# Designing a nanobody against a Kribbella universal stress protein

The target is a universal stress protein family protein from Kribbella, possibly a single domain of it.

Target sequence: MRGNDTKDDQNGWFDVAVLVEREVTGTAARRMVELYQMKSAPLRYNLVRSRLATPETEADQLMQKSLERLESLGVEVTGTVTDQEPIEALADLVGVTSSEEAVVVTDRHRVAEMFRRDLASQARTRLDLPLFHLVNR

Starting nanobody, numbered sequentially rather than by an antibody scheme: QVQLQESGGGLVQAGGSLRLSCAASGFKVSFNRMGWYRQAPGKEREFVAWIGVGGRTNYADSVKGRFTISRDNAKNTVYLQMNSLKPEDTAVYYCARLGFPGGDSYDYWGQGTQVTVSS

Modelled complex:
Amino acid sequence: MRGNDTKDDQNGWFDVAVLVEREVTGTAARRMVELYQMKSAPLRYNLVRSRLATPETEADQLMQKSLERLESLGVEVTGTVTDQEPIEALADLVGVTSSEEAVVVTDRHRVAEMFRRDLASQARTRLDLPLFHLVNR
Amino acid sequence: QVQLQESGGGLVQAGGSLRLSCAASGFKVSFNRMGWYRQAPGKEREFVAWIGVGGRTNYADSVKGRFTISRDNAKNTVYLQMNSLKPEDTAVYYCARLGFPGGDSYDYWGQGTQVTVSS
């Protein structure tokens, strides 16, 4: 098996759980990396997106692009697209990855999307860890 | 449940070629850095190659120019094309999901596939 790295291969990482409403744009990716640039540990971003009401192919493509944008900035990434509700998916991700902090990335919203603005607020209510809200431009 | 299944190993003459496959289930290879490692009898497991989410690749010096890592996202499969094989390449080859945060299990390795290169 993996021998020497089994127990300790996660100890040196600063893990961030990222709930992605739709995608992480290039601008949001840069801002996300800048948030933690002063950390001494290597950074890893663990992304989850709920596919709710989105064609499977589109959700996967946007996740792929989001991960590529972050990876190109020199950080480690993982991703998941799930059928779970977004906040439950984020909570599960935090638990599985033992993430230190969370980020919620949303698109800019219009009046018709006011309810979606509450994702970051809902996440803060559900989770007890530092959480940042980034809005794609 | 995450599973990785390697295949394509076998016996081959020096100078020959083999293509290894790694079929993944329970996660998307396109969402992860994926890699190949190998272990010869009596030696420690060593890095061979990885492919990143964006398609960037990296190789151990001992295989650079001879081996090519690639993937097919539609088949959720990672490949290792091995050309100009040498007896020193004889090993069990393992596919791995790299960079994934811990859980109780760190066994994101497959069972391995044997490659034997005769002189």

All structures and outcomes here are computed predictions, and none has been checked by experiment.

## 1. Phe31Asn+Pro101Ser

Problem: The binder's Phe31, in CDR1, rests against target Asp60, Met63, Gln64, Leu67, Gly79 and Val81. Its Pro101, in CDR3, meets target Asp15, Arg44, Asn46 and Thr97. What happens when both become polar?

Solution: The variant ranks far lower, so the starting design remains the baseline. No reliable binding arrangement emerges. Lost nonpolar packing is a likely cause, though the two mutations cannot be separated.

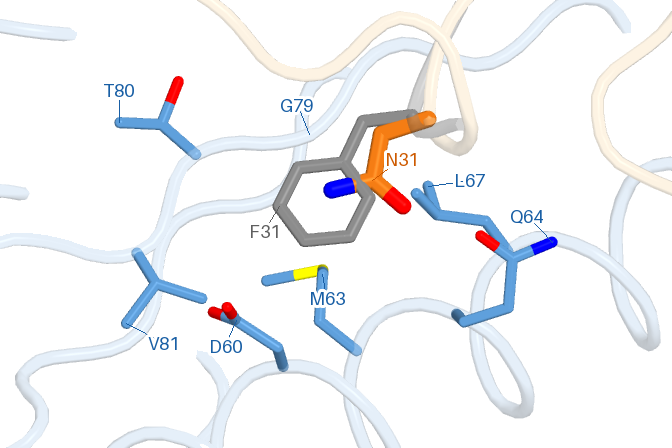
Phe31Asn overlaid on the earlier pose, with the old side chain gray, the new one orange and target residues including Met63, Leu67 and Val81 blue. Dashes in these pictures mark polar contacts in a single prediction; the discussion ignores those that don't recur across predictions.

## 2. Lys28Asn+Gly102Arg

Problem: Lys28 in CDR1 forms a salt bridge with target Asp60, while Gly102 in CDR3 grazes target Val96. How does removing one positive charge and adding another fare?

Solution: The predicted loss is large, and the baseline stays. The nanobody cannot be placed with confidence, perhaps because the salt bridge is gone or arginine crowds the loop.

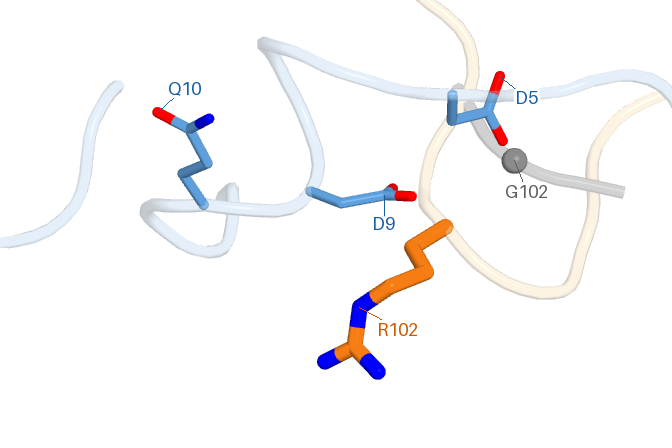
Gly102Arg with target Asp5, Asp9 and Gln10.

## 3. Phe31Ile

Problem: Binder Phe31 lies between the target helix bearing Met63 and Leu67 and the strand bearing Val81, sharing a backbone hydrogen bond with target Gly79. What does isoleucine do here?

Solution: Predicted affinity falls steeply, and phenylalanine is kept. The lack of a dependable pose suggests that hydrophobicity alone is insufficient and that the site favors a broad, flat ring.

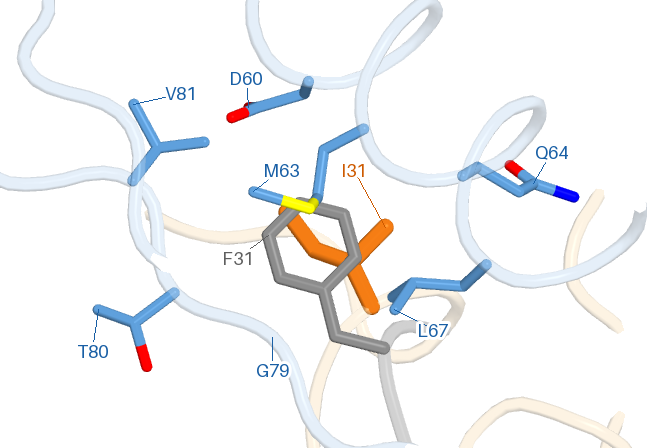
Phe31Ile with target Met63, Leu67, Gly79 and Val81.

## 4. Val53Thr+Gly102Tyr

Problem: Val53 in CDR2 nestles against target Leu67, Glu68, Glu71 and Val77, and binder Gly102 skims target Val96. What follows from threonine and tyrosine in their places?

Solution: This pair ranks far lower and is dropped, with no convincing docked structure. Threonine may bury a hydroxyl against nonpolar atoms, or CDR3 may need glycine's flexibility.

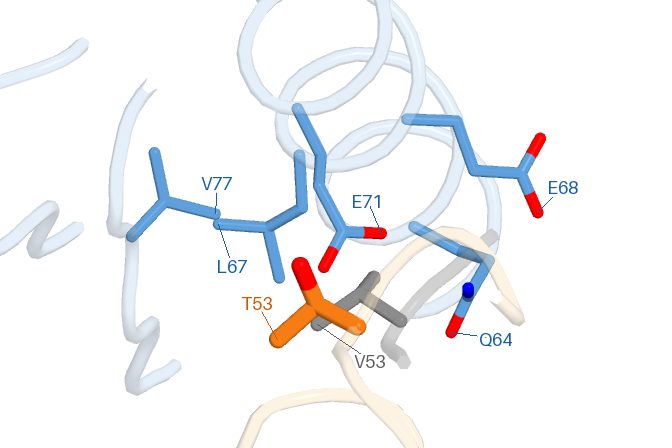
Val53Thr with target Leu67, Glu68, Glu71 and Val77.

## 5. Gly52Arg

Problem: Gly52 in CDR2 makes only glancing contact with target Glu71. What is the effect of a long, positively charged side chain?

Solution: The modelled interface improves, and this variant becomes the baseline. Arg52 lies along target Glu71, forming a salt bridge with it and a hydrogen bond to its backbone. As the pose shifts, binder Ser30 gains a backbone hydrogen bond to target Gln64, and binder Arg33 pairs with target Asp5. Positive charge probably suits this acidic surface.

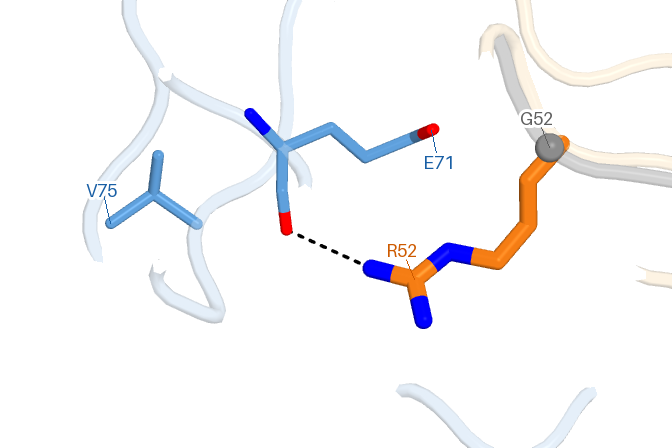
Gly52Arg with target Glu71 and Val75.

## 6. Asn32Leu+Tyr106Arg

Problem: Asn32 in CDR1 just reaches target Thr78, and Tyr106 in CDR3 has no steady partner. How do leucine and arginine compare?

Solution: They bring a predicted gain, and both join the baseline. Leu32 packs against target Thr78 and Arg106 hydrogen-bonds to target Gln10, although binder Arg33 loses its bridge to target Asp5. Either new contact could explain the gain.

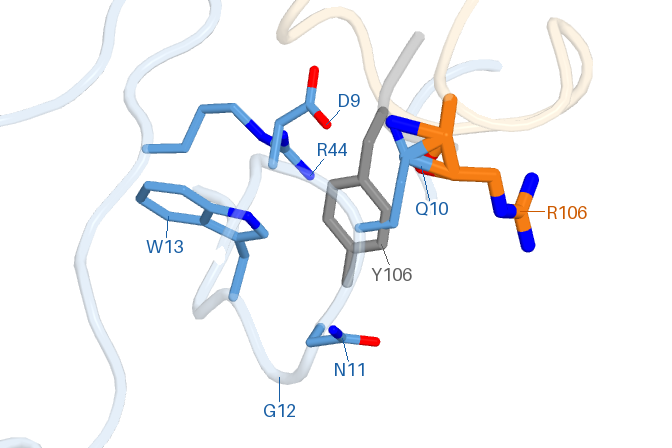
Tyr106Arg with target Asp9, Gln10, Trp13 and Arg44.

## 7. Val53Leu+Arg106Ser

Problem: Binder Val53 sits against target Leu67, Glu68, Glu71 and Val77, while binder Arg106 bonds to target Gln10. What if the first grows and the second shrinks?

Solution: The mutations are predicted to destabilize the complex severely, and neither is kept. No trustworthy pose remains. Leucine may overfill a snug site, but losing arginine could also contribute.

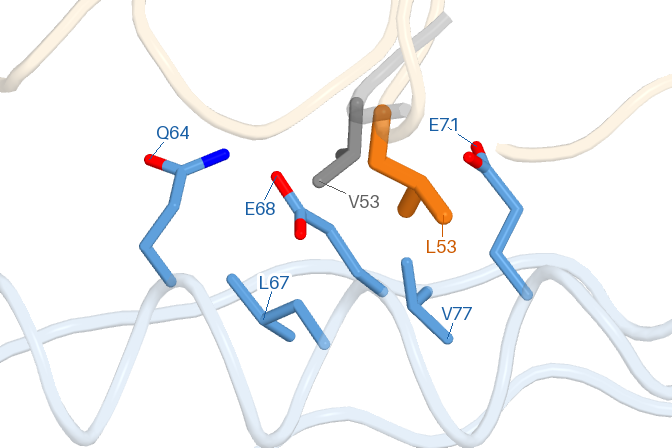
Val53Leu overlaid on the earlier pose, with target Leu67, Glu71 and Val77.

## 8. Gly54Ser+Phe100Leu+Asp107Ile

Problem: The backbone of Gly54 in CDR2 hydrogen-bonds to target Glu71. In CDR3, Phe100 touches target Thr78 and Val96, and Asp107 makes no lasting contact. What does replacing all three do?

Solution: Predicted affinity rises, making this the baseline. Ser54 adds a side-chain hydrogen bond to target Glu71, Leu100 still meets Thr78, and Ile107 brushes target Asp8.

In the shifted pose, binder Trp50 reaches target Thr6, and binder Arg106 forms a salt bridge with target Asp15 despite the like charge of target Arg44 nearby. Binder Gly99 and Pro101 give up interactions with Arg44, and Pro101 also leaves Asp15. The additions seem to outweigh these losses, but no single mutation can be credited.

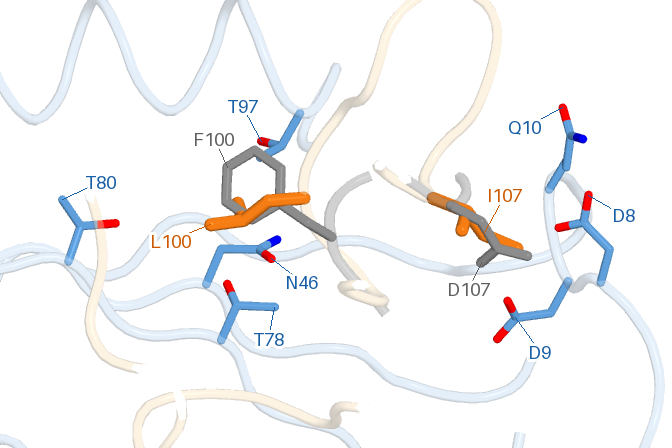
Phe100Leu+Asp107Ile with target Asp8, Gln10, Thr78 and Thr97.

## 9. Phe31Gly

Problem: Binder Phe31 still packs among target Met63, Leu67 and Val81 and bonds through its backbone to target Gly79. How does the position behave without a side chain?

Solution: A large predicted loss leaves the baseline unchanged, and the variant finds no clear placement. Glycine could in principle make the same backbone bond, so the ring's packing is probably what matters.

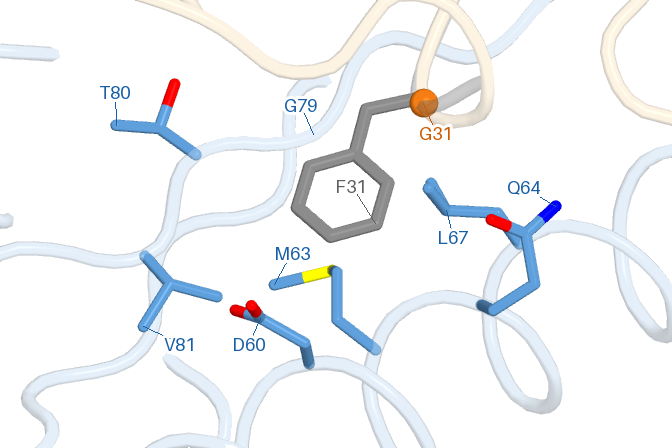
Phe31Gly overlaid on the earlier pose, with target Met63, Leu67 and Val81.

## 10. Arg106Tyr

Problem: Binder Arg106 pairs with target Asp15, sits near target Arg44, and both touches target Thr97 and bonds to its backbone. What happens when the original tyrosine returns?

Solution: The variant ranks lower, so arginine stays. Tyr106 rests on target Trp13 in a shifted pose. Binder Gly99 and Pro101 regain target Arg44, but binder Trp50 and Leu100 leave target Thr6 and Thr78, respectively. Arginine's polar bonds appear to be worth any repulsion from Arg44.

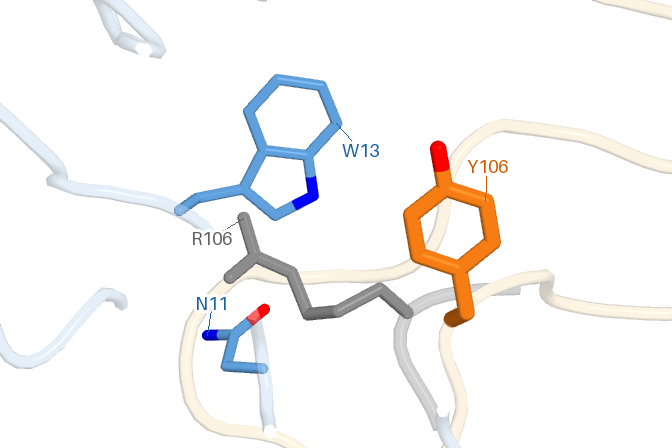
Arg106Tyr with target Asn11 and Trp13, the old binder overlaid on the new pose.

## 11. Phe31Asn+Gly99Trp

Problem: Binder Phe31 spans the target's helix and strand, while Gly99 in CDR3 lightly contacts target Arg44, Asn46 and Thr78. What comes of removing one aromatic side chain and adding another?

Solution: Predicted affinity falls sharply, and the baseline holds. No credible complex is modelled. Losing Phe31 could be enough, given the earlier variants, so tryptophan's own effect is unknown.

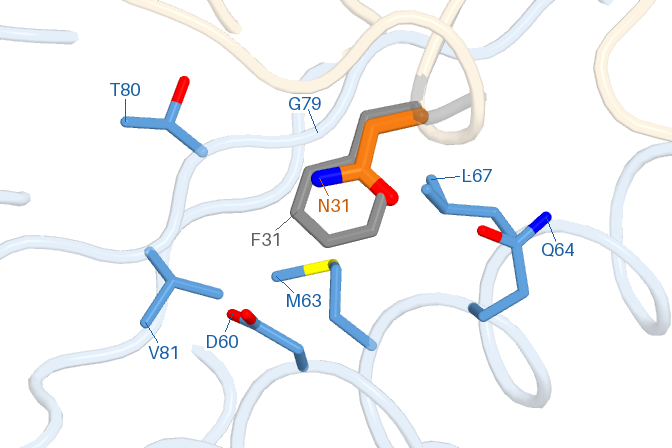
Phe31Asn overlaid on the earlier pose, with target Met63, Gln64, Leu67 and Val81.

## 12. Arg106Phe

Problem: Binder Arg106 engages target Asp15 and Thr97 beside the target's positive Arg44. How does a nonpolar ring fare there?

Solution: The modelled interface deteriorates, and the mutation is discarded. Phe106 finds no stable partner, the pose moves, and binder Trp50 loses target Thr6. As with tyrosine, a ring apparently cannot replace the salt bridge and hydrogen bond.

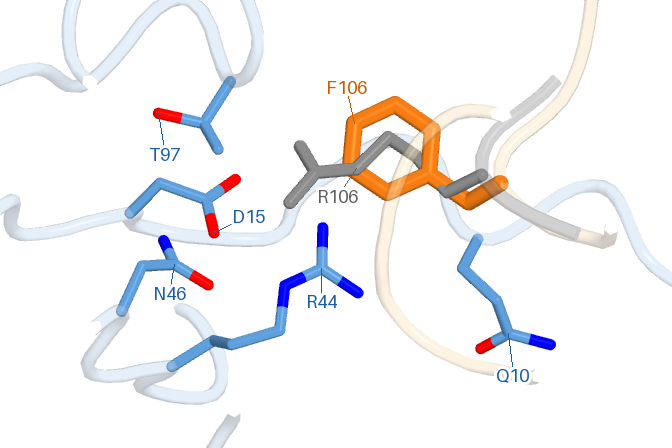
Arg106Phe with target Asp15, Arg44 and Thr97.

## 13. Ser30Gln+Leu32Thr+Trp50Thr

Problem: In CDR1, Ser30 hydrogen-bonds to target Gln64 and Leu32 leans on target Thr78. Trp50 in CDR2 covers target Asn4, Asp5 and Thr6. What do these three mutations do together?

Solution: They rank far lower, and none is carried forward. Gln30 touches Gln64 without hydrogen bonding, Thr32 hardly reaches Thr78, and Thr50 retains only Asp5. The shifted pose creates salt bridges elsewhere but breaks the one from binder Arg106 to target Asp15. Several losses probably add up.

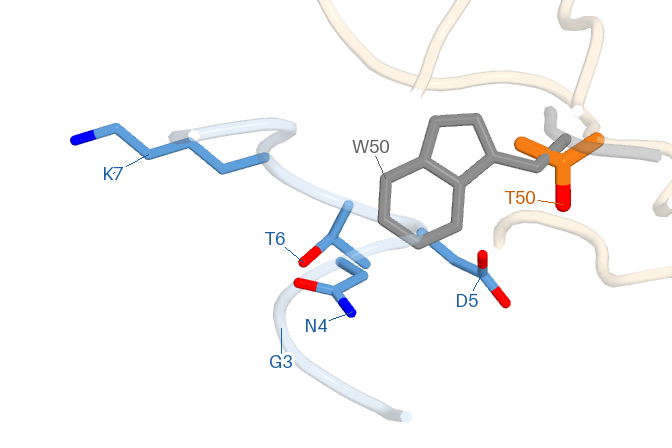
Trp50Thr with target Asn4, Asp5 and Thr6.

## 14. Arg52Lys+Asp104Gly+Arg106Asn

Problem: Binder Arg52 now lies against target Glu71 and forms its salt bridge with target Glu76. In CDR3, Asp104 grazes target Gln10 and Arg106 pairs with target Asp15. What if all three are shortened?

Solution: The result is a predicted loss, so the baseline stands. Lys52 keeps Glu71 but lacks the bridge, Gly104 has no steady contact, and Asn106 only skims target Gln10, Trp13 and Arg44. The missing salt bridges are a plausible cause, though the pose also shifts.

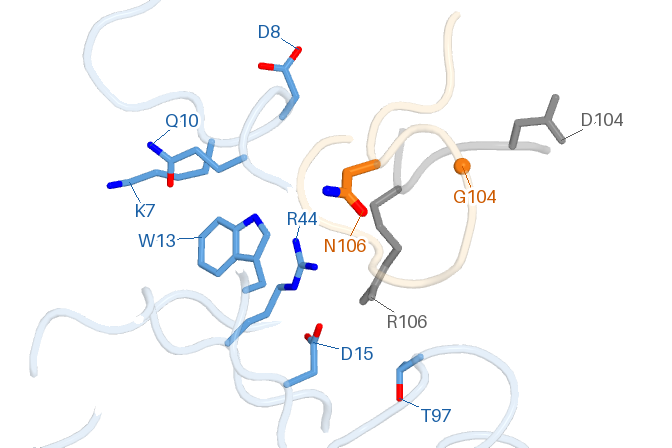
Asp104Gly+Arg106Asn with target Gln10, Trp13, Asp15 and Arg44.

## 15. Trp50Tyr+Asn58Thr+Leu100His

Problem: Binder Trp50 lies on the target loop from Asn4 to Thr6, Asn58 in CDR2 has no regular partner, and binder Leu100 meets target Thr78. How does this combination rank?

Solution: It ranks lower and is set aside. Neither Tyr50 nor Thr58 holds the target, His100 moves to target Val96 and Thr97, and binder Arg106 stops packing against Thr97. Reduced coverage of the target loop may contribute, but its share is uncertain.

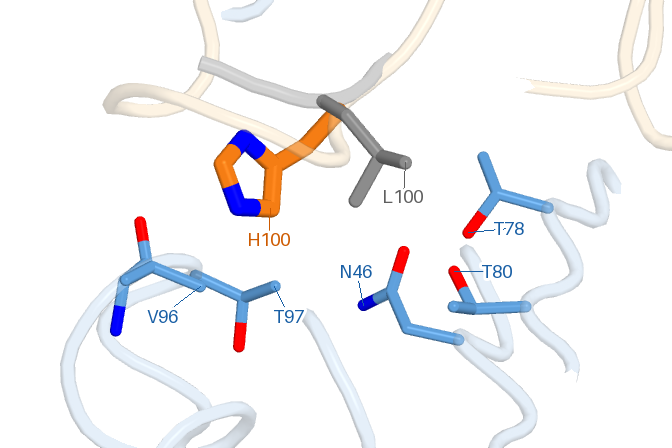
Leu100His with target Thr78, Val96 and Thr97.

## 16. Leu32Tyr

Problem: Binder Leu32 rests against Thr78 on a target strand. What does a larger side chain with a hydroxyl change?

Solution: The modelled interface deteriorates greatly, and leucine stays. Tyr32 keeps Thr78 and adds hydrogen bonds to target Thr80 and the backbone of target Gly79. However, the pose shifts, and binder Trp50, Val53 and Arg106 lose their respective contacts with target Thr6, Glu68 and Asp15. Accommodating the ring seems to cost more elsewhere than it gains locally.

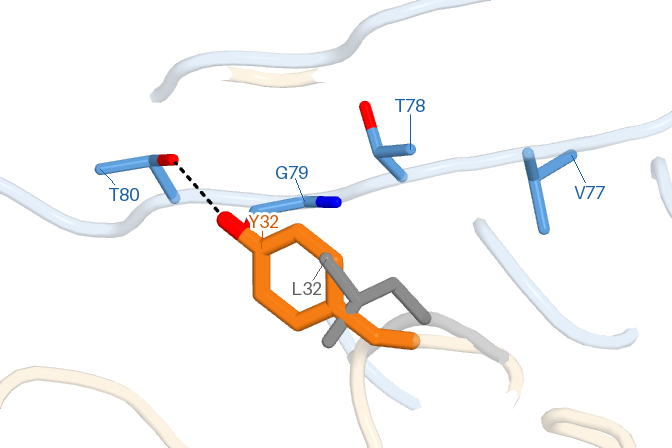
Leu32Tyr with target Thr78, Gly79 and Thr80.

## What does this target want from a binder?

The best design is variant 8, which ranks far higher than the start and carries Asn32Leu+Gly52Arg+Gly54Ser+Phe100Leu+Tyr106Arg+Asp107Ile.

Final sequence: QVQLQESGGGLVQAGGSLRLSCAASGFKVSFLRMGWYRQAPGKEREFVAWIRVSGRTNYADSVKGRFTISRDNAKNTVYLQMNSLKPEDTAVYYCARLGLPGGDSRIYWGQGTQVTVSS

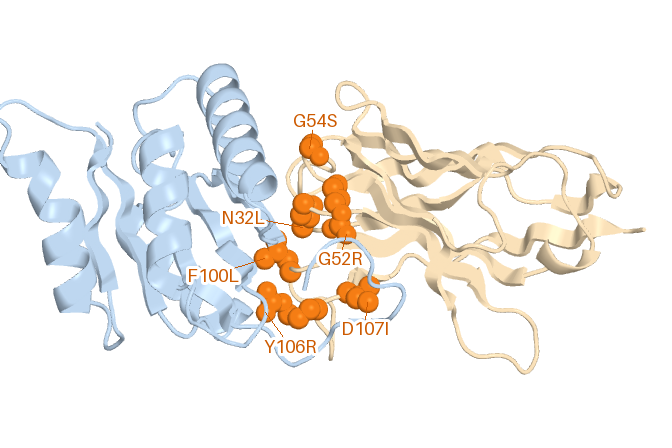
The whole final complex, with the target pale blue, the binder pale orange and side chains that differ from the start as orange spheres.

The predictions favor a nonpolar center surrounded by polar and positive groups. Binder Phe31 is the clearest anchor, fitting between the target's helix and strand. Beside it, compact Val53 meets target Leu67 and Val77, and binder Leu32 and Leu100 cover target Thr78.

Arginine is favored at binder position 52, by target Glu71 and Glu76, and at 106, by target Asp15, with single mutations supporting both. Binder Lys28 and Arg33 supply further salt bridges, Ser30 and Ser54 add hydrogen bonds, and Trp50 covers the target's N-terminal loop. These roles, like those of Val53 and Leu100, are never tested in isolation.

The predictions argue against shrinking Phe31, neutralizing Arg106 or enlarging Leu32 to tyrosine, and more tentatively against altering binder Val53, Trp50 or Gly102. They favor judging each new contact by what the rest of the interface gives up for it.